# Substitutions in a nanobody against a PH domain-containing protein

The nanobody covers a mixed surface on its target, a Pleckstrin Homology (PH) domain-containing protein from Actinocrispum wychmicini. The site comprises a strand, neighbouring helical segments and the loops beside them.

Target sequence: MLGDVVLGTILLIVILSRRSYHASGPLVIDADGIRWNTGGHDRGIRWDSVQRVRLTGSGIGARIIVWYQPGITPPKPTRRGPYDSYVLLQPAALFGRGPYQPVNEHVRQALAAFAGDKYTQ

Starting nanobody: QVQLQESGGGLVAAGGSLRLSCAASGNTGGIIIMGWYRQAPGKERELVASISKNGSTFYADSVKGRFTISRDNAKNTVYLAMASLKPEDTAVYYCAALYVPRSFGGKKRLVITPYWGQGTQVTVSS

Modelled complex:
Amino acid sequence: MLGDVVLGTILLIVILSRRSYHASGPLVIDADGIRWNTGGHDRGIRWDSVQRVRLTGSGIGARIIVWYQPGITPPKPTRRGPYDSYVLLQPAALFGRGPYQPVNEHVRQALAAFAGDKYTQ
Amino acid sequence: QVQLQESGGGLVAAGGSLRLSCAASGNTGGIIIMGWYRQAPGKERELVASISKNGSTFYADSVKGRFTISRDNAKNTVYLAMASLKPEDTAVYYCAALYVPRSFGGKKRLVITPYWGQGTQVTVSS
């Protein structure tokens, strides 16, 4: 009984970890901001908190970087980027470092459509 | 939603071959990329190979020349032909799909959703 419960718990944790990884959330870019999920943790920013946003770099290393409005405390965890920016995510790496070009193209188009004047190439 | 079903895993001797299959069902029209990832014990998941809707392929350096990804669009199925298998190829292999809805108003939001299969074990004995 006790040994079976422990083994069952370990197997369940492995199954749930795989399901959680599988269910790791979508990347959403809309009129409100950017939302994503890593390791089961929902993350996001609203455009109201953003001064500027860019998709910088190329390939699988391309990154969404932001500069926050004055007075905004950057959400944790923080990762610093170039030119006093903060790195939000690498879109291709969010999906396990998979193929980057269609992902980066969709992200670029969405930033142009939804971030308004805050988006710079 | 999209469901992914893998098959074709198993035990094989080093130097041998296996062919994995992944069938997609559900709302498959929004799938922009399908591929195979693998995770060996104690290691991070890694991309093995992927294929886009237009047939463009990508391979990890560790499998180039040995693995071939292909797609049967009529069956919404991707295949991973694995040849010259090594013990280092031992892992759980996951089919994955990236989904972007064509959406009723595509300008209203971008949603990129990953779907994963449950995994299939490949074991390469020395």
């Amino acid at each position: 009984m006790l040994g079976d419960v422990v083994l069952g718990t370990i197997l369940l944790i492995v199954i749930l970890s795989r399901r959680s990884y599988h269910a790791s959330g979508p990347l959403v870019i809309d009129a409100d901001g950017i939302r994503w999920n890593t390791g089961g943790h929902d993350r996001g920013i609203r455009w109201d908190s953003v001064q500027r946003v860019r998709l910088t770099g190329s390939g699988i290393g391309a990154r969404i970087i932001v500069w926050y409005q004055p007075g905004i405390t950057p959400p944790k965890p923080t990762r610093r980027g170039p030119y006093d920016s903060y790195v939000l995510l690498q879109p291709a790496a969010l999906f396990g470092r998979g193929p980057y070009q269609p992902v980066n193209e969709h992200v670029r188009q969405a930033l142009a459509a939804f971030a308004g004047d805050k988006y710079t190439q | 939603q999209v469901q992914l079903q893998e098959s074709g895993g198993g035990l094989v001797a080093a130097g041998g071959s296996l062919r994995l299959s992944c069938a997609a069902s559900g709302n498959t029209g929004g799938i922009i990329i399908m591929g195979w990832y693998r995770q060996a014990p104690g290691k991070e998941r890694e991309l093995v190979a992927s294929i886009s809707k237009n047939g463009s392929t990508f391979y990890a350096d560790s499998v180039k020349g040995r693995f071939t990804i292909s797609r049967d669009n009529a069956k919404n199925t991707v295949y991973l032909a694995m040849a010259s298998l090594k013990p280092e190829d031992t892992a759980v292999y996951y089919c994955a799909a990236l989904y972007v809805p064509r959406s009723f108003g595509g300008k209203k939001r971008l949603v990129i959703t990953p779907y994963w299969g449950q995994g299939t074990q490949v074991t390469v004995s020395s």

Residues are numbered sequentially along each chain, not by an antibody scheme. Initially, the binder's third complementarity-determining region (CDR3) runs along the target strand from Leu27 to Asp30, while CDR1, CDR2 and the framework reach the region around target Pro99. All structures and outcomes here are computational predictions, not measurements. Each mutant is built on the running best, beginning with the starting nanobody, and compared with it.

## Leucine 110 to valine and proline 114 to glutamate

Consider leucine 110 to valine with proline 114 to glutamate. Relative to the running best, predicted affinity is lowered. Both positions lie in CDR3. Binder Leu110 nestles against target Ile29, His106, Val107 and Ala110. The shorter valine keeps the backbone hydrogen bond to Ile29 but packs only against Ala110. Binder Glu114 touches target Phe95, as the proline did, and the pose shifts. Lost hydrophobic packing is a plausible cause, although the substitutions cannot be separated. Neither is kept.

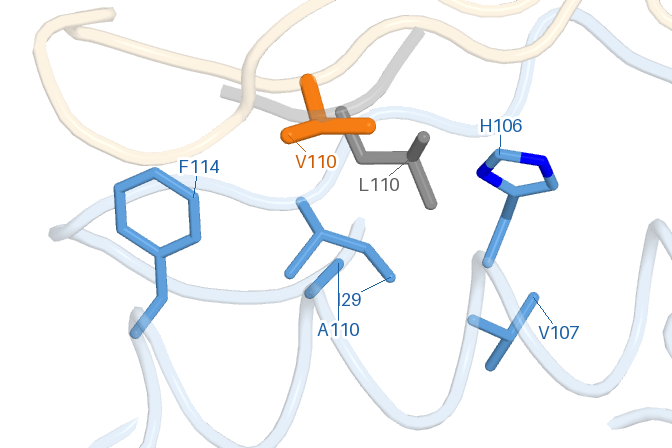
Leucine 110 to valine, with the old side chain gray, the new one orange, and target Ile29, His106, Val107, Ala110 and Phe114 blue. Throughout, dashed lines are the polar contacts of just the one model drawn; the text follows the consensus of the predictions, so the two can differ.

## Tyrosine 115 to proline

Tyrosine 115 to proline is flagged for a large predicted loss of affinity. Binder Tyr115 has no persistent target contact, yet the mutant cannot be placed reliably and is discarded. Contacts do not explain this. Removing the ring or constraining the backbone may disturb the shape of CDR3.

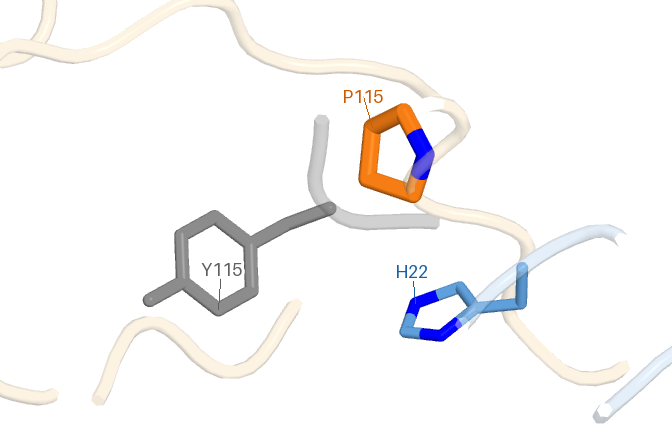
Tyrosine 115 to proline, overlaid on the earlier pose beside target His22.

## Valine 111 to lysine and proline 114 to glutamine

Given valine 111 to lysine and proline 114 to glutamine, the binder is expected to bind better. Binder Lys111 retains valine's contact with target Val28 and also reaches Pro26. Binder Gln114 still rests against target Phe95, adding a hydrogen bond to its backbone and a backbone-to-backbone bond with target Ser24. Binder Arg109 loses its salt bridge to target Asp30.

Unlike proline, glutamine can donate hydrogen bonds from both backbone and side chain, which may suit these target loops. Credit nevertheless belongs to the pair, and this mutant becomes the running best.

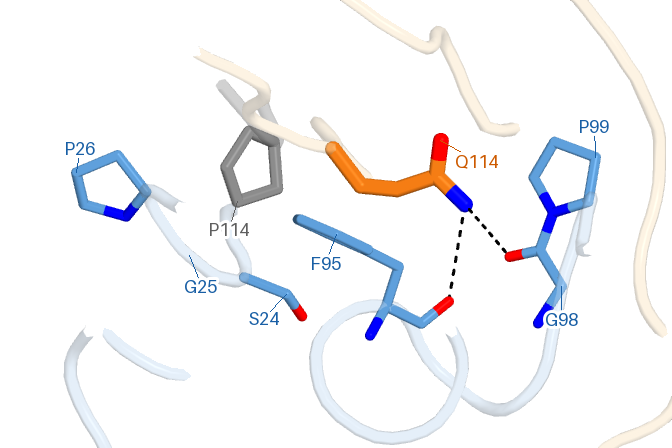
Proline 114 to glutamine, with target Ser24, Gly25, Pro26 and Phe95.

## Isoleucine 112 to threonine and tyrosine 115 to arginine

Predicted affinity falls sharply with isoleucine 112 to threonine and tyrosine 115 to arginine. In the running best, binder Ile112 pairs its backbone with target Leu27 and packs against Phe95, while binder Tyr115 now touches target Ala23. The mutant has no dependable pose and is dropped. Greater polarity at either position could be responsible.

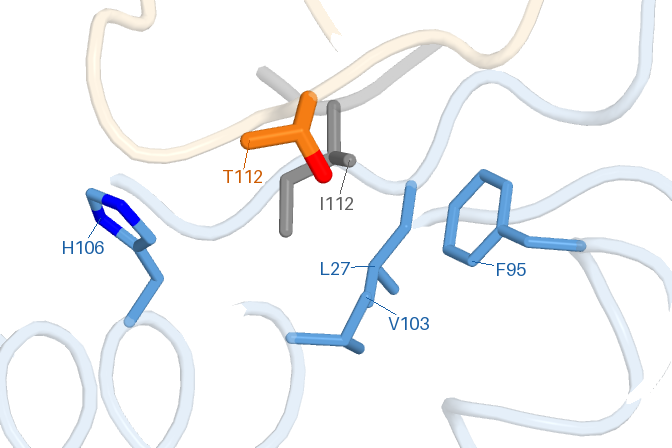
Isoleucine 112 to threonine, overlaid on the earlier pose with target Leu27, Phe95, Val103 and His106.

## Isoleucine 112 to serine

Consider isoleucine 112 to serine alone. Computed affinity is greatly lowered, and no convincing complex forms. Serine could in principle make the same backbone bond to target Leu27, so the result suggests that isoleucine's nonpolar bulk against target Phe95 matters. Binder Ile112 stays.

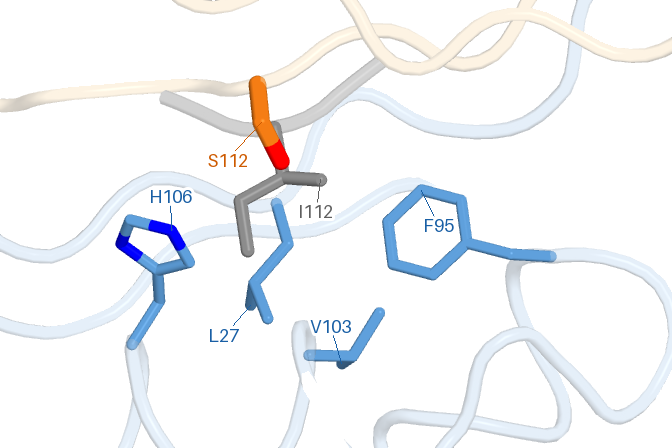
Isoleucine 112 to serine, overlaid on the earlier pose with target Leu27, Phe95, Val103 and His106.

## Leucine 98 to tyrosine and glutamine 114 to arginine

Leucine 98 to tyrosine with glutamine 114 to arginine is flagged for a steep loss in modelled affinity. Beforehand, binder Leu98 in CDR3 contacts target Val103, and binder Gln114 bonds to target Ser24 and Phe95. Afterwards, the binder's placement is uncertain. Both replacements are larger and might crowd the interface, but neither can be singled out. The pair is rejected.

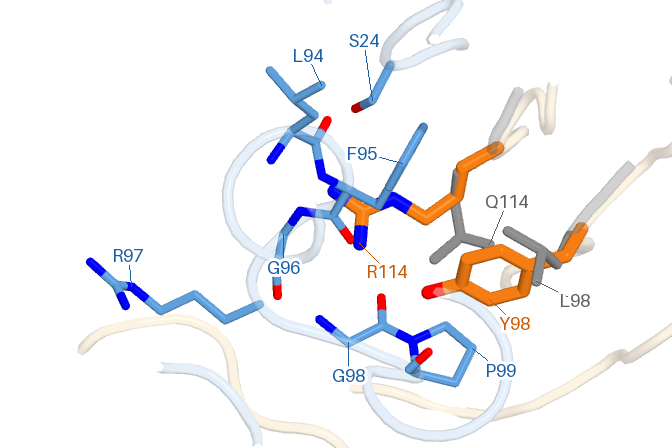
Leucine 98 to tyrosine and glutamine 114 to arginine, overlaid on the earlier pose with target Ser24 and Leu94 through Pro99.

## Leucine 110 to phenylalanine

With leucine 110 to phenylalanine, the binder is predicted to bind far worse. Leucine fits between target Ile29 on the strand and His106, Val107 and Ala110 on the helix, whereas phenylalanine yields no reliable pose. Hydrophobicity alone appears insufficient, perhaps because a rigid ring fits this space poorly. Leucine is retained.

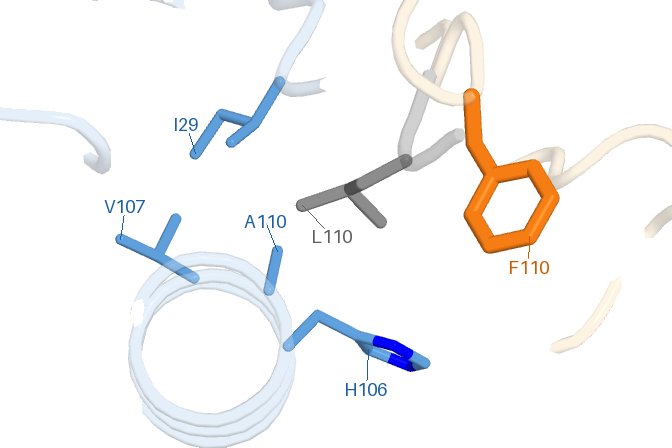
Leucine 110 to phenylalanine, overlaid on the earlier pose with target Ile29, His106, Val107 and Ala110.

## Arginine 109 to tyrosine

Predicted affinity goes up with arginine 109 to tyrosine. In the running best, this CDR3 arginine lies against target Asp30 without a salt bridge and sits close to the positively charged target Arg35. Tyrosine preserves the Asp30 contact and carries no charge, so relief of repulsion is a reasonable explanation. This mutant becomes the running best.

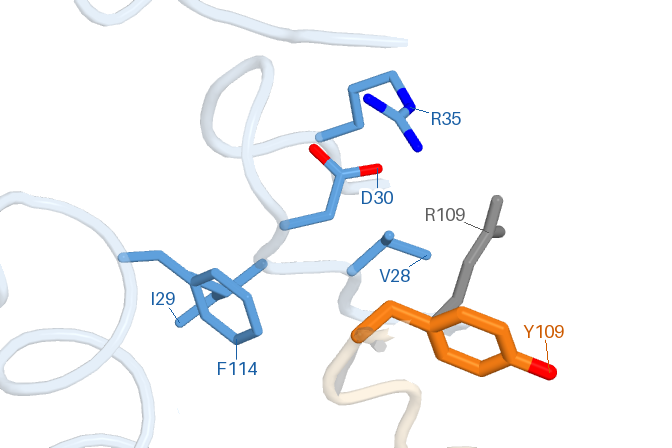
Arginine 109 to tyrosine, with target Val28, Ile29, Asp30, Arg35 and Phe114.

## Glutamine 114 to tryptophan

Consider glutamine 114 to tryptophan. Modelled affinity drops far below that of the running best. Tryptophan still touches target Phe95, but the hydrogen bonds to Ser24 and Phe95 disappear. The binder shifts, and its framework residues Tyr37 and Leu47 lose contacts along target Phe95 to Gly98. New contacts with target Tyr21 and Pro26 apparently do not compensate. The ring may be too bulky here, and glutamine stays.

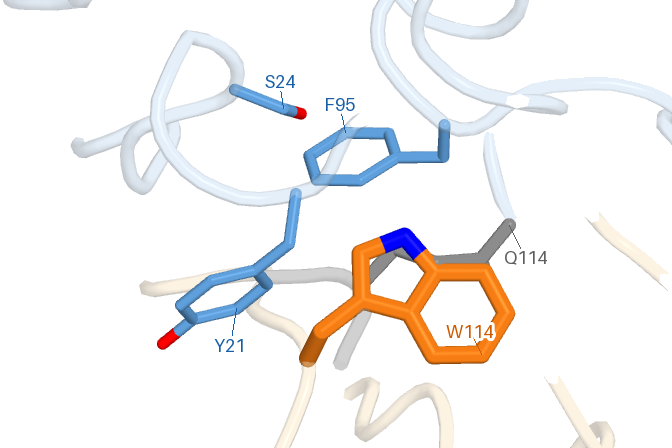
Glutamine 114 to tryptophan, with target Tyr21, Ser24 and Phe95.

## Isoleucine 33 to threonine

Isoleucine 33 to threonine is flagged for a predicted loss of affinity. Binder Ile33, in CDR1, spans target Pro99 and Pro102, while threonine reaches only Pro99. Although binder Ile112 gains packing against target Leu27, the proline rings seem to favor the larger, nonpolar partner. The substitution is not kept.

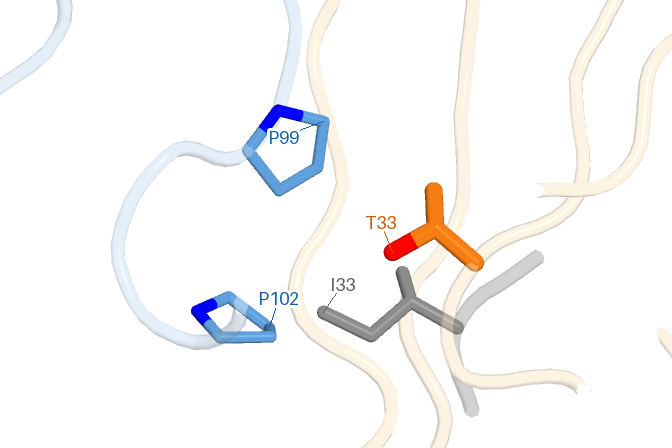
Isoleucine 33 to threonine, with target Pro99 and Pro102.

## Arginine 102 to serine and lysine 107 to glycine

Given arginine 102 to serine and lysine 107 to glycine, the binder is expected to bind worse. Neither original CDR3 residue contacts the target consistently, nor does the serine, and the glycine only grazes target Phe114. Binder Gln118 gains contact with target Arg18, while binder Tyr37 loses target Gly96. These changes offer no clear explanation. The running best stands.

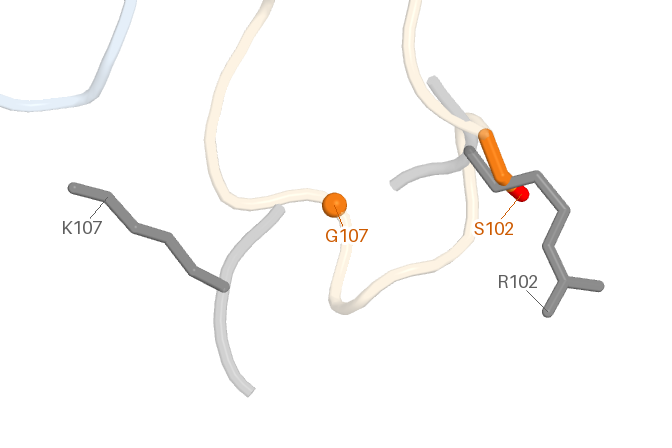
Arginine 102 to serine and lysine 107 to glycine, with the old binder overlaid on the new pose and no target residue close enough to draw.

## Isoleucine 112 to threonine and threonine 113 to valine

Predicted affinity falls steeply with isoleucine 112 to threonine and threonine 113 to valine. Binder Ile112 now packs against target Phe95 and Val103, whereas binder Thr113 merely brushes target Ala23, Ser24, Pro26 and Phe95. The mutant cannot be positioned with confidence and is set aside. This agrees with a need for nonpolar bulk at binder position 112, though the valine may contribute.

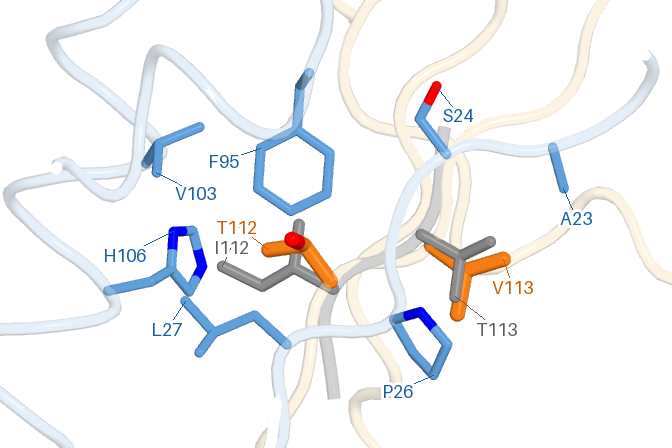
Isoleucine 112 to threonine and threonine 113 to valine, overlaid on the earlier pose with target Ser24, Pro26, Leu27, Phe95 and Val103.

## Tyrosine 115 to aspartate

Consider tyrosine 115 to aspartate. Computed affinity is greatly lowered. Aspartate gives up tyrosine's contact with target Ala23, the pose moves, and binder Gln114 loses its backbone bond to target Ser24. Contacts along target Gly96 to Gly98 also rearrange. Tyrosine, which is retained, may help position its neighbours, a role consistent with the proline and arginine mutants.

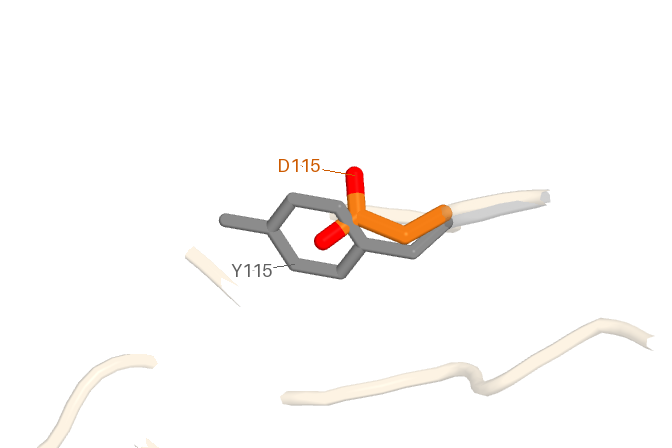
Tyrosine 115 to aspartate, with the old binder overlaid on the new pose and no target residue close enough to draw.

## Glycine 30 to asparagine and glutamine 114 to proline

Glycine 30 to asparagine with glutamine 114 to proline is flagged for a large predicted loss of affinity. Binder position 30, in CDR1, makes no lasting contact in either form. Binder Pro114 touches target Gly25 but lacks glutamine's hydrogen bonds. The pose shifts, and binder Trp116 loses its bonds to target His22 and Ser24. Proline is the likelier cause, although it is not tested alone. Neither substitution is kept.

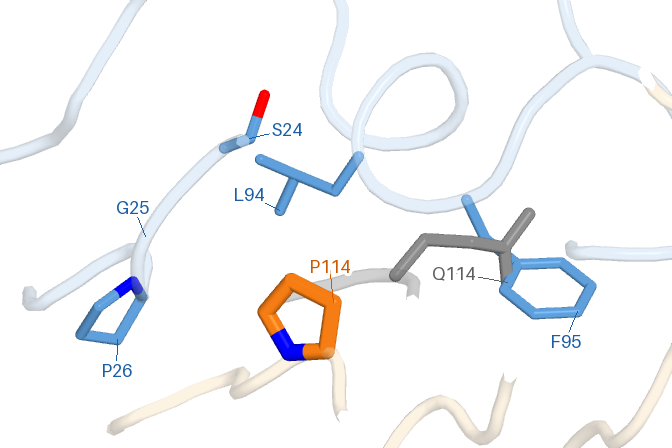
Glutamine 114 to proline, with target Ser24, Gly25, Pro26, Leu94 and Phe95.

## Threonine 113 to serine

With threonine 113 to serine, the binder is predicted to bind worse. Serine keeps faint contacts with target Pro26 and Phe95 but not Ala23 or Ser24. Binder Ile32 and Ile112 gain packing, yet binder Gln114 and Trp116 lose their backbone bonds to target Ser24 and His22, respectively. Threonine's branched, polar side chain may steady this stretch of backbone, and it stays.

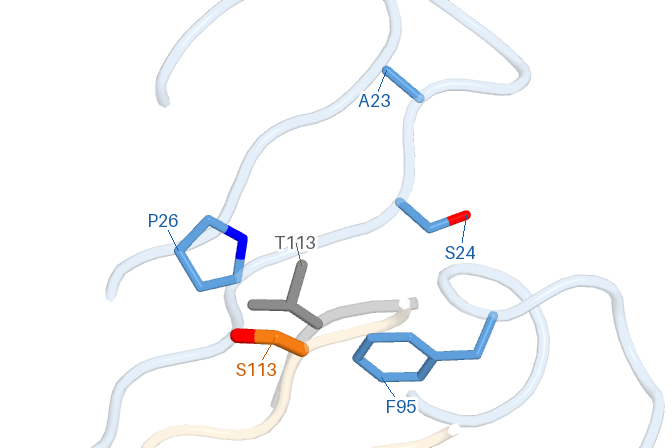
Threonine 113 to serine, with target Ala23, Ser24, Pro26 and Phe95.

## The final design and what the target favors

The overall best carries arginine 109 to tyrosine, valine 111 to lysine and proline 114 to glutamine. It is predicted to bind far better than the starting nanobody, with moderate confidence in the modelled interface.

Final sequence: QVQLQESGGGLVAAGGSLRLSCAASGNTGGIIIMGWYRQAPGKERELVASISKNGSTFYADSVKGRFTISRDNAKNTVYLAMASLKPEDTAVYYCAALYVPRSFGGKKYLKITQYWGQGTQVTVSS

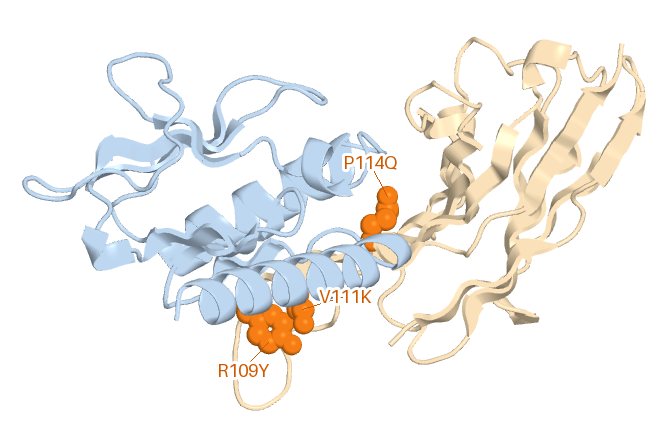
The final complex, with the target pale blue, the binder pale orange and the substituted side chains as orange spheres.

The predictions favor a CDR3 that pairs its backbone with the target strand and sets aliphatic side chains against the adjoining nonpolar surface. Binder Leu110 fits between strand and helix, and binder Ile112 meets target Phe95 and Val103. In CDR1, Ile33 supplies similar packing against the target's prolines.

They also favor a hydrogen-bonding network, with binder Gln114 and Trp116 engaging target Ser24 and His22, and binder Gln114 and Tyr37 bonding to the backbone of target Phe95. Binder Thr113 and Tyr115 appear to support this arrangement despite their modest contacts. Neutral tyrosine suits binder position 109, while Lys111 is supported only in combination with Gln114.

On the binder, the predictions argue against small polar residues at 33 or 112, a shorter or aromatic residue at 110, positive charge at 109, proline or bulky residues at 114, and trimming Thr113 or replacing Tyr115.